User: My target is ribosomal protein uL24 from Sulfurisphaera tokodaii. Where does this antibody Fv sit on it?

Target: MVSHKPSKQRLLLYNLPKHQRHKLLTAKLSKELQQQYGIKRLAIRKGDTVKVMRGDKDVLNFEGKVVEVNRKTGRIAIEGLTRKKADGTPVYRWIHASKVIITKLDLSDAKRKEIIERKRKAREEYLKKKEQTTEAK

Starting Fv: VH: QVQLVQSGAEVKKPGASVKVSCKAFGYTSRFYLIHWVRQAPGQGLEWVGWINFYSGGTNYAQKFQGRVTMTRDTSISTAYMELSRLRSDDTAVYYCARRRYVQLYLDIWGQGTMVTVSS VL: DIQMTQSPSSVSASVGDRVTIACRASESVSDELNWYQQRPGKAPQLLIYAANKLYSGVPSRFSGSGSGTDFTLTINSLQPEDFATYYCQQTYSPTGTFGGGTKLEIK

Structure prediction before any mutation:
Amino acid sequence: MVSHKPSKQRLLLYNLPKHQRHKLLTAKLSKELQQQYGIKRLAIRKGDTVKVMRGDKDVLNFEGKVVEVNRKTGRIAIEGLTRKKADGTPVYRWIHASKVIITKLDLSDAKRKEIIERKRKAREEYLKKKEQTTEAK
Amino acid sequence: QVQLVQSGAEVKKPGASVKVSCKAFGYTSRFYLIHWVRQAPGQGLEWVGWINFYSGGTNYAQKFQGRVTMTRDTSISTAYMELSRLRSDDTAVYYCARRRYVQLYLDIWGQGTMVTVSS
Amino acid sequence: DIQMTQSPSSVSASVGDRVTIACRASESVSDELNWYQQRPGKAPQLLIYAANKLYSGVPSRFSGSGSGTDFTLTINSLQPEDFATYYCQQTYSPTGTFGGGTKLEIK
Repeated sequence: MVSHKPSKQRLLLYNLPKHQRHKLLTAKLSKELQQQYGIKRLAIRKGDTVKVMRGDKDVLNFEGKVVEVNRKTGRIAIEGLTRKKADGTPVYRWIHASKVIITKLDLSDAKRKEIIERKRKAREEYLKKKEQTTEAK
Repeated sequence: QVQLVQSGAEVKKPGASVKVSCKAFGYTSRFYLIHWVRQAPGQGLEWVGWINFYSGGTNYAQKFQGRVTMTRDTSISTAYMELSRLRSDDTAVYYCARRRYVQLYLDIWGQGTMVTVSS
Repeated sequence: DIQMTQSPSSVSASVGDRVTIACRASESVSDELNWYQQRPGKAPQLLIYAANKLYSGVPSRFSGSGSGTDFTLTINSLQPEDFATYYCQQTYSPTGTFGGGTKLEIK
């Protein structure tokens, strides 16, 4: 019998080391942003604009500003993307970061700019190394 | 000393195309964007688009979509902007300018290329 | 696209005056707002980036302020070389839109 233990998978997710939890909020940048910043992926922050690329038909292609993030679950809440509870109260439809792309960045935090610069430098060094290997052949 | 040097002035008839070059000197990195910005006589600055000099990826202003093509040749450190189906209102000075990726400003500008479109 | 509106379109002032120039964005651009100076017949030159940070070599009489949608450039104690046209530019979106410019003339 092949056994999947969903409660164990959820437990493993909650027990991730804190530095690994930030990876749960990582999403691709739009093609335009990748070209603009020289990086491919970044952790989503409140204030970013995202577009849903996978999921149910009623959320697919929805684009909006991120209003909340949950670092423990890797999910985000998008402005205007809600559902109604039985009593009619609107609540956010939480979307996993892996299902979206970032289309606008909130750069108000200087520390985020430092993170982007560090990731850009690492990617540049990777590309330089890859080119040297190719040319040596 | 880093600088951008552009090709000389051009005079064109309506319907023709123009290709402006922008050569970088003193650069040791290819990891930057080249922006193209134009200025009609007596008018303000108008963004045309940018090219990622490393990847060749581009982004064009909606107004120019379908008429502008930006390219580059990394072997000679040169970016190009080609504008087709020219009209008299395309008469302007065309500037190239450098932006490094995370430094969100245009720190090095070319001298400008006057393009005149007249019958 | 984000629209950038500058005001006034021109201003007359004397050497030694204090001048402010406004720039308004159609939607928030956070602090991603630059100011450029263009002297007649020359390419633009960067003055201020990230709303309030002086670019290297720019005199301290220039200052920038604002965030979100409303920004100002201030020139304290105008000098003869400051009579030029000034442009704001947002870089929050990939399009990098410029304002319409403000011409600063000698009174």

Advisor: On a mostly helical surface, around target E32 to G38 and K104 to E131. All structures and outcomes here are model predictions, untested by experiment. Numbering runs sequentially along each chain; antibody residues carry VH or VL, and the rest are the target's. Each variant is built on and compared with the reference, the best design so far.

User: What do VH G57→Q and VL P94→S do?

Advisor: Predicted binding is reduced. In the reference, VL P94 in CDR-L3 rests against E32 and Q36, while VH G57 in CDR-H2 grazes Q35. The variant cannot be placed reliably, so the cause is unclear.

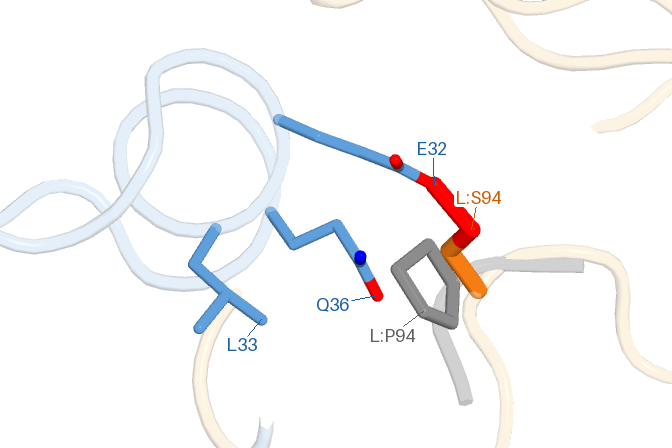
VL P94→S near target E32, L33 and Q36, with the old side chain gray, the new orange and target residues blue. Each close-up shows one of several predicted models, with close polar atoms joined by dashes; a bond that most other predictions lack is treated as absent in the text.

User: And VH L104→N?

Advisor: It is predicted to bind slightly better and becomes the reference. This CDR-H3 position trades packing against Y37 for a hydrogen bond to it, suggesting that an amide suits the tyrosine's surroundings.

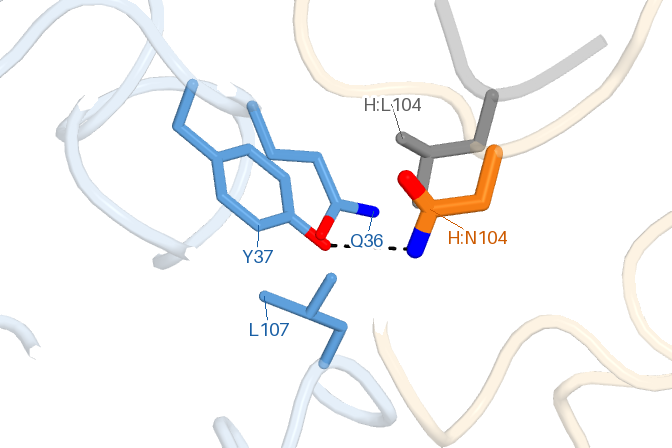
VH L104→N beside target Q36, Y37 and L107.

User: What about VH V102→S with VL P94→H?

Advisor: Predicted affinity increases, and both edits are kept. In CDR-H3, VH V102 lies against Y37, K113, I116 and E117; serine instead hydrogen-bonds to E117 and R120. VL H94 gives up proline's E32 contact and only brushes Q36. Neither edit can be credited alone.

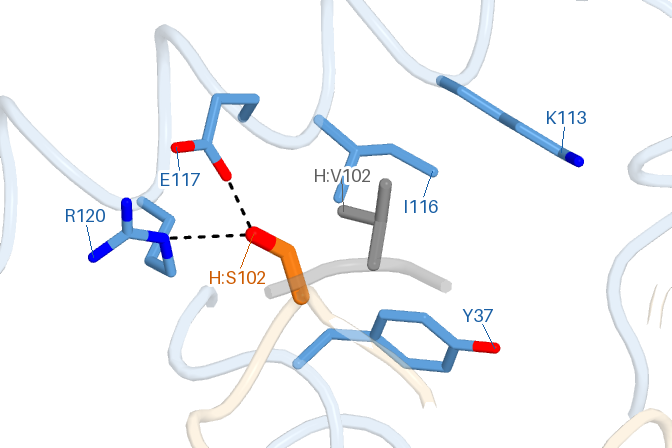
VH V102→S among target Y37, K113, I116, E117 and R120.

User: VH Y54→R and VL D31→Y?

Advisor: The pair underperforms in silico. VH R54 in CDR-H2 keeps the L127 contact and adds a salt bridge to E131, while VL Y31 in CDR-L1 exchanges a K113 salt bridge for packing on S108. That loss, with hydrogen bonds to Q36 and R120 gone elsewhere, may outweigh the gain.

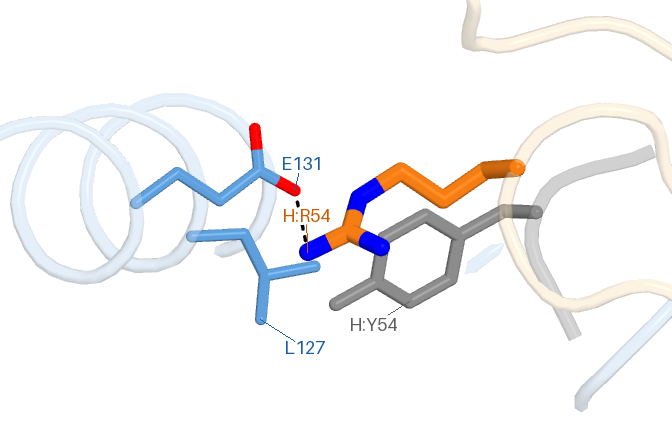
VH Y54→R with target L127 and E131.

User: How does VH G57→Q fare alone?

Advisor: Predicted binding is essentially unchanged, so the reference stays. Glutamine packs against Q35 and hydrogen-bonds to K31, but the salt bridge from VL E32 to K113 disappears. This hints that VL P94→S caused the earlier setback, though the background differs.

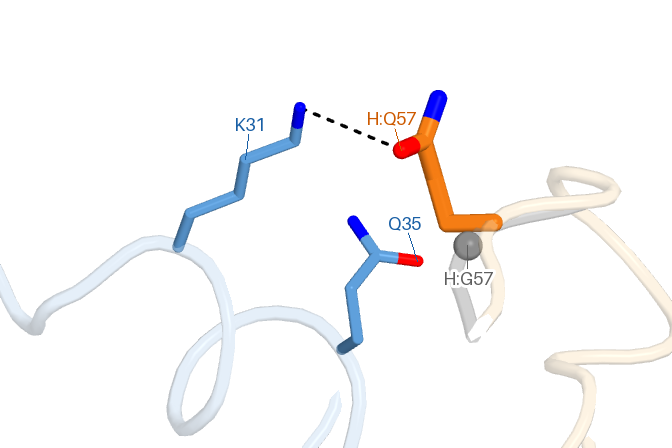
VH G57→Q near target K31 and Q35.

User: VH Y101→H plus VH N104→Y?

Advisor: The modelled interaction gets much weaker. In the reference's CDR-H3, VH Y101 covers Q36, Y37, G38 and R120, and VH N104 hydrogen-bonds to Y37. Shrinking one and enlarging the other may spoil that fit, but the variant's structure is too uncertain to tell.

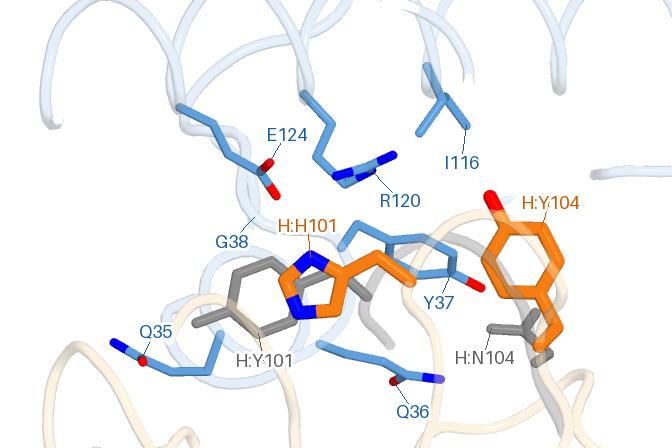
VH Y101→H and VH N104→Y around target Q36, Y37, G38 and R120.

User: What happens with VH F31→N and VH W50→T?

Advisor: Predicted affinity decreases sharply, and no dependable arrangement emerges. VH F31 in CDR-H1 normally lies on E124, L127 and K128, and VH W50 in CDR-H2 on Q35 and Q36. Small polar groups probably cannot replace that aromatic surface.

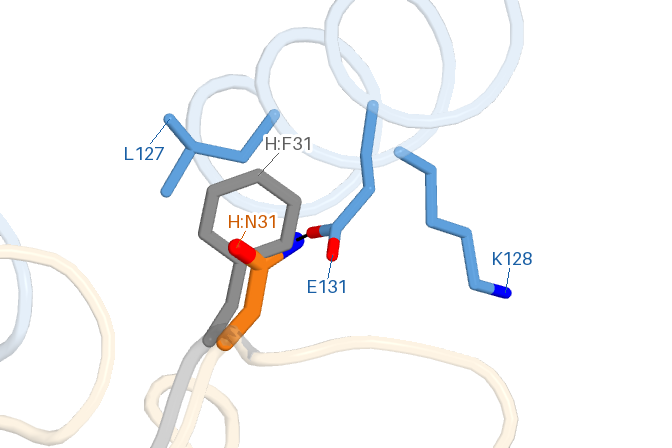
VH F31→N by target L127, K128 and E131, with the old binder laid onto the new pose.

User: VH G57→E with VH N104→L?

Advisor: This variant is predicted to bind far worse. It puts a negative charge near Q35 and removes the amide that bonds to Y37. Leucine was only slightly inferior earlier, which casts suspicion on glutamate or the combination, though there is no trustworthy structure to check.

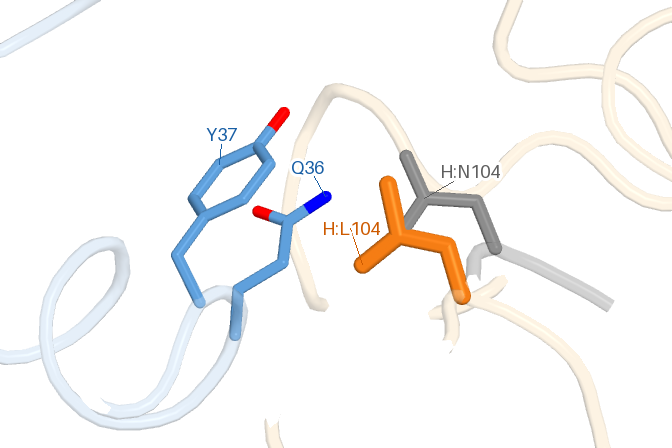
VH N104→L beside target Q36 and Y37.

User: And VH T58→K with VL E32→D?

Advisor: Predicted binding is reduced. VH T58 in CDR-H2 skims Q35, whereas lysine finds no lasting partner. VL D32 in CDR-L1 retains the K113 salt bridge, but VH S102 loses its hydrogen bonds to E117 and R120, perhaps because the interface shifts.

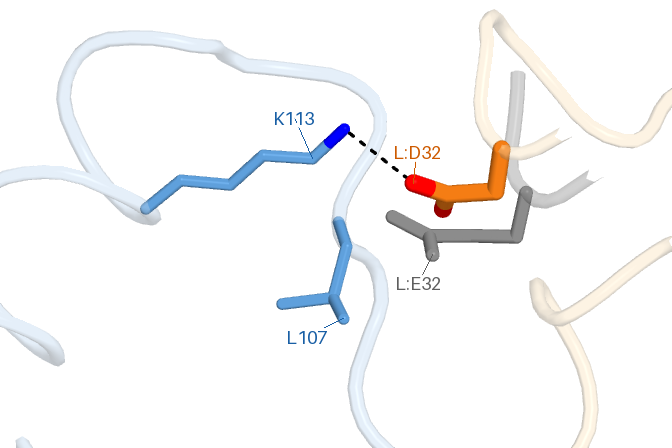
VL E32→D with target L107 and K113.

User: VL H94→Q?

Advisor: Predicted affinity stays about level, and the edit is not kept. Glutamine packs against E32 and Q36, where histidine makes little contact, but VL E27 and VL Y92 let go of K104, possibly cancelling the benefit.

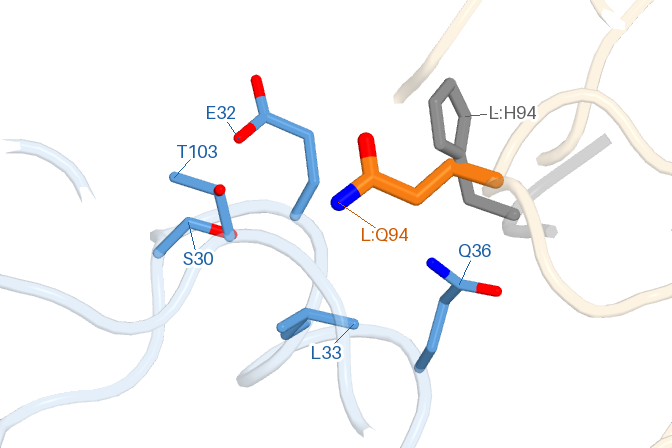
VL H94→Q near target E32, L33 and Q36.

User: What about VH R99→V and VH S102→V?

Advisor: The modelled interaction is about as strong, so the reference stands. In CDR-H3, VH R99 hydrogen-bonds to the side chain and backbone of Q36; valine there has no stable contact, though the VL T91 and VL H94 backbones now bond to Q36. VH V102 replaces serine's hydrogen bonds with packing on K113, I116 and E117.

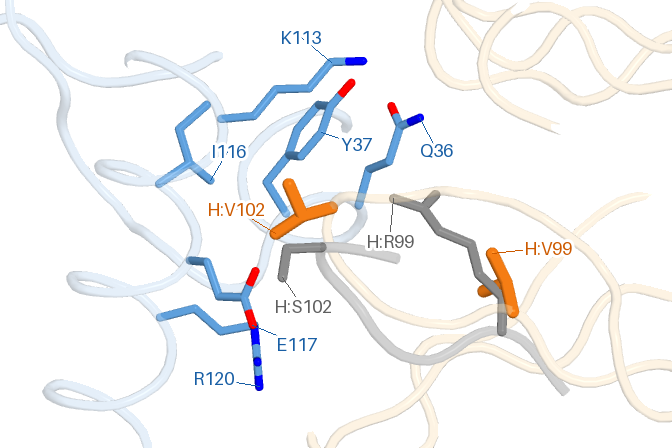
VH S102→V and VH R99→V among target Q36, K113, I116 and E117.

User: VH W50→H together with VH Y101→I?

Advisor: They underperform heavily in silico, leaving the binding geometry unresolved. The original large rings span Q35 to G38 and reach R120. Smaller side chains plausibly leave that surface poorly covered, but their effects cannot be separated.

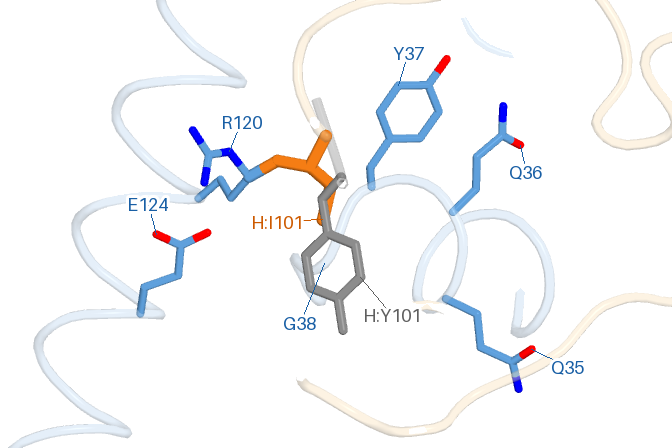
VH Y101→I by target Q36, Y37, G38 and R120.

User: VH S102→Y and VL E32→F?

Advisor: Predicted affinity decreases. VH Y102 lies against Y37, K113, I116 and E117, and VL F32 against L107 and K113. This packing may not repay the loss of serine's hydrogen bonds, glutamate's K113 salt bridge and the bond from VH N104 to Y37.

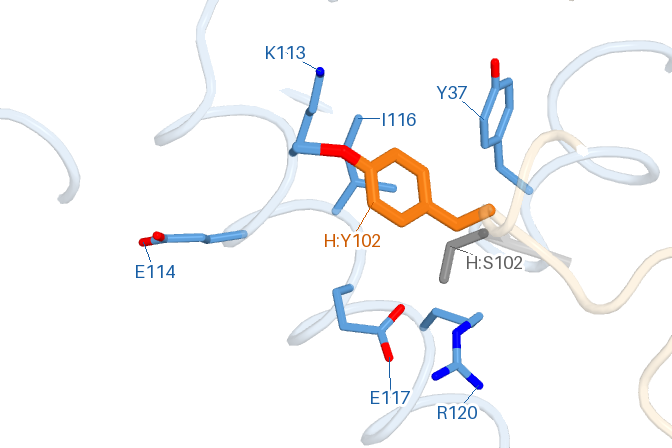
VH S102→Y among target Y37, K113, I116 and E117.

User: How about VH T58→N with VL E32→W?

Advisor: The modelled interaction gets weaker. VH N58 loses threonine's faint Q35 contact. VL W32 nestles against Y37, L107 and K113 and hydrogen-bonds to the L107 backbone, yet cannot form the salt bridge. Charge pairing may matter more than bulk here, although no variant edits this position alone.

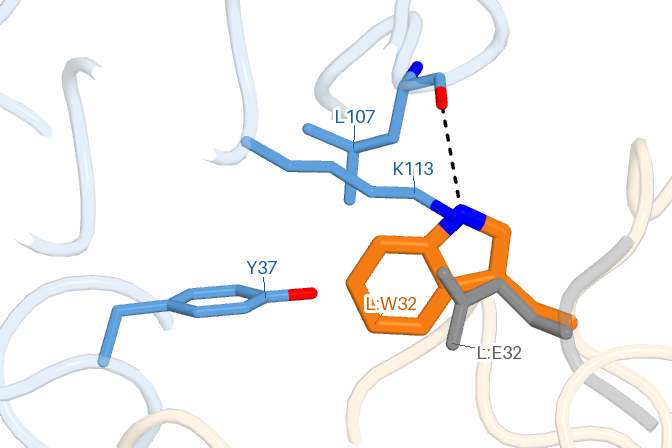
VL E32→W with target Y37, L107 and K113.

User: VH R99→N and VH S102→V?

Advisor: Predicted binding is improved, making this the reference. VH N99 drops arginine's hold on Q36, which now hydrogen-bonds to VH N104 and the VH V102 backbone. That valine also packs against Y37, I116 and R120. The otherwise identical VH V99 variant only tied, so asparagine matters, perhaps by shaping the loop.

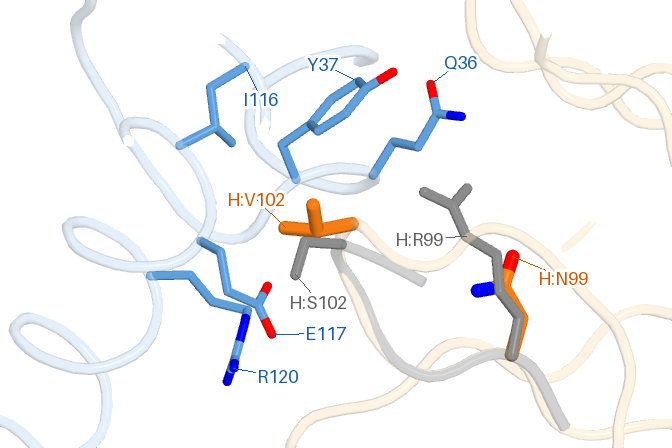
VH S102→V and VH R99→N around target Q36, Y37, I116 and R120.

User: And VH N99→R with VL S30→Y?

Advisor: This variant outperforms the reference in silico and replaces it. In CDR-L1, VL S30 hardly reaches L107 and S108, whereas tyrosine spreads across D106, L107 and S108. VH R99 again packs on Q36 and bonds to its backbone, while VH N104 releases it.

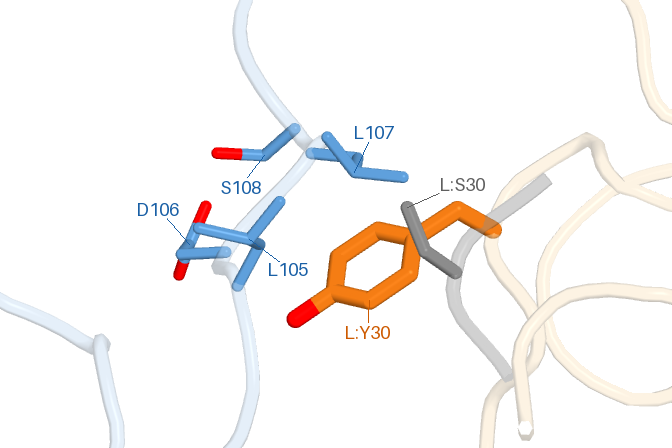
VL S30→Y along target L105, D106, L107 and S108.

User: What does VH R99→N do by itself?

Advisor: Predicted affinity increases slightly, and the edit is kept. Arginine's Q36 contacts vanish, but backbone hydrogen bonds appear from VH V102 to K113 and from VL T91 to Q36, so the benefit looks indirect. It also points to VL Y30 as the source of the preceding gain.

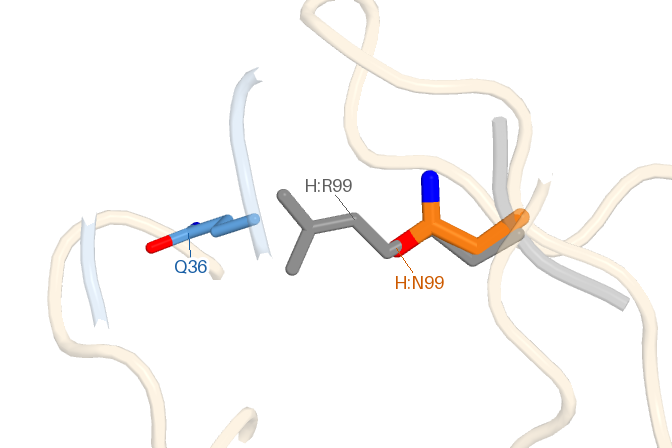
VH R99→N beside target Q36.

User: Which design ranks highest overall?

Advisor: That one, which is predicted to bind far better than the start, with a confidently modelled interface. It carries VH R99→N, VH L104→N, VL S30→Y and VL P94→H.

Final Fv: VH: QVQLVQSGAEVKKPGASVKVSCKAFGYTSRFYLIHWVRQAPGQGLEWVGWINFYSGGTNYAQKFQGRVTMTRDTSISTAYMELSRLRSDDTAVYYCARNRYVQNYLDIWGQGTMVTVSS VL: DIQMTQSPSSVSASVGDRVTIACRASESVYDELNWYQQRPGKAPQLLIYAANKLYSGVPSRFSGSGSGTDFTLTINSLQPEDFATYYCQQTYSHTGTFGGGTKLEIK

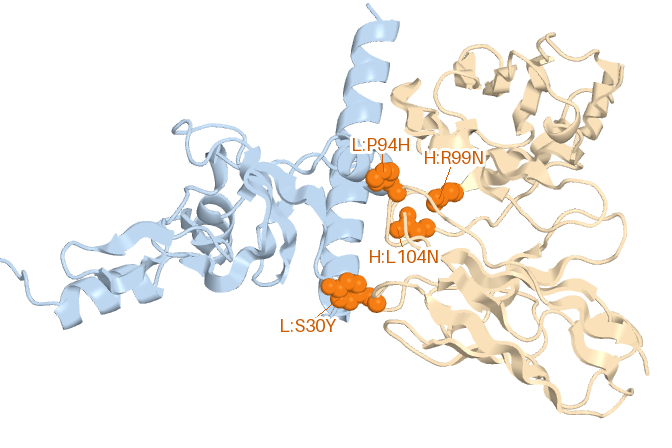
The whole final complex, target pale blue and binder pale orange, with side chains that differ from the start as orange spheres.

User: So what does this target want from a binder?

Advisor: The predictions favor broad aromatic cover: VH F31 on the helix around L127, VH W50 on Q35, VH Y101 over Y37, G38 and R120, and VL Y30 on the D106 to S108 loop. Evidence for the VH rings comes only from paired edits.

Around these, the favored design pairs VL E32 with K113, VL E27 with K104 and VH R30 with E131, while VH N52 and VH S55 hydrogen-bond to Q35. CDR-H3 does best with compact side chains: VH N99, VH V102 and VH N104. VL position 94 accepts histidine or glutamine.

The predictions argue against shrinking the aromatics, replacing VL D31 or VL E32, or putting an acid at VH position 57, though these too come from paired edits. Extra contact alone does not ensure better predicted binding, especially when it costs a salt bridge.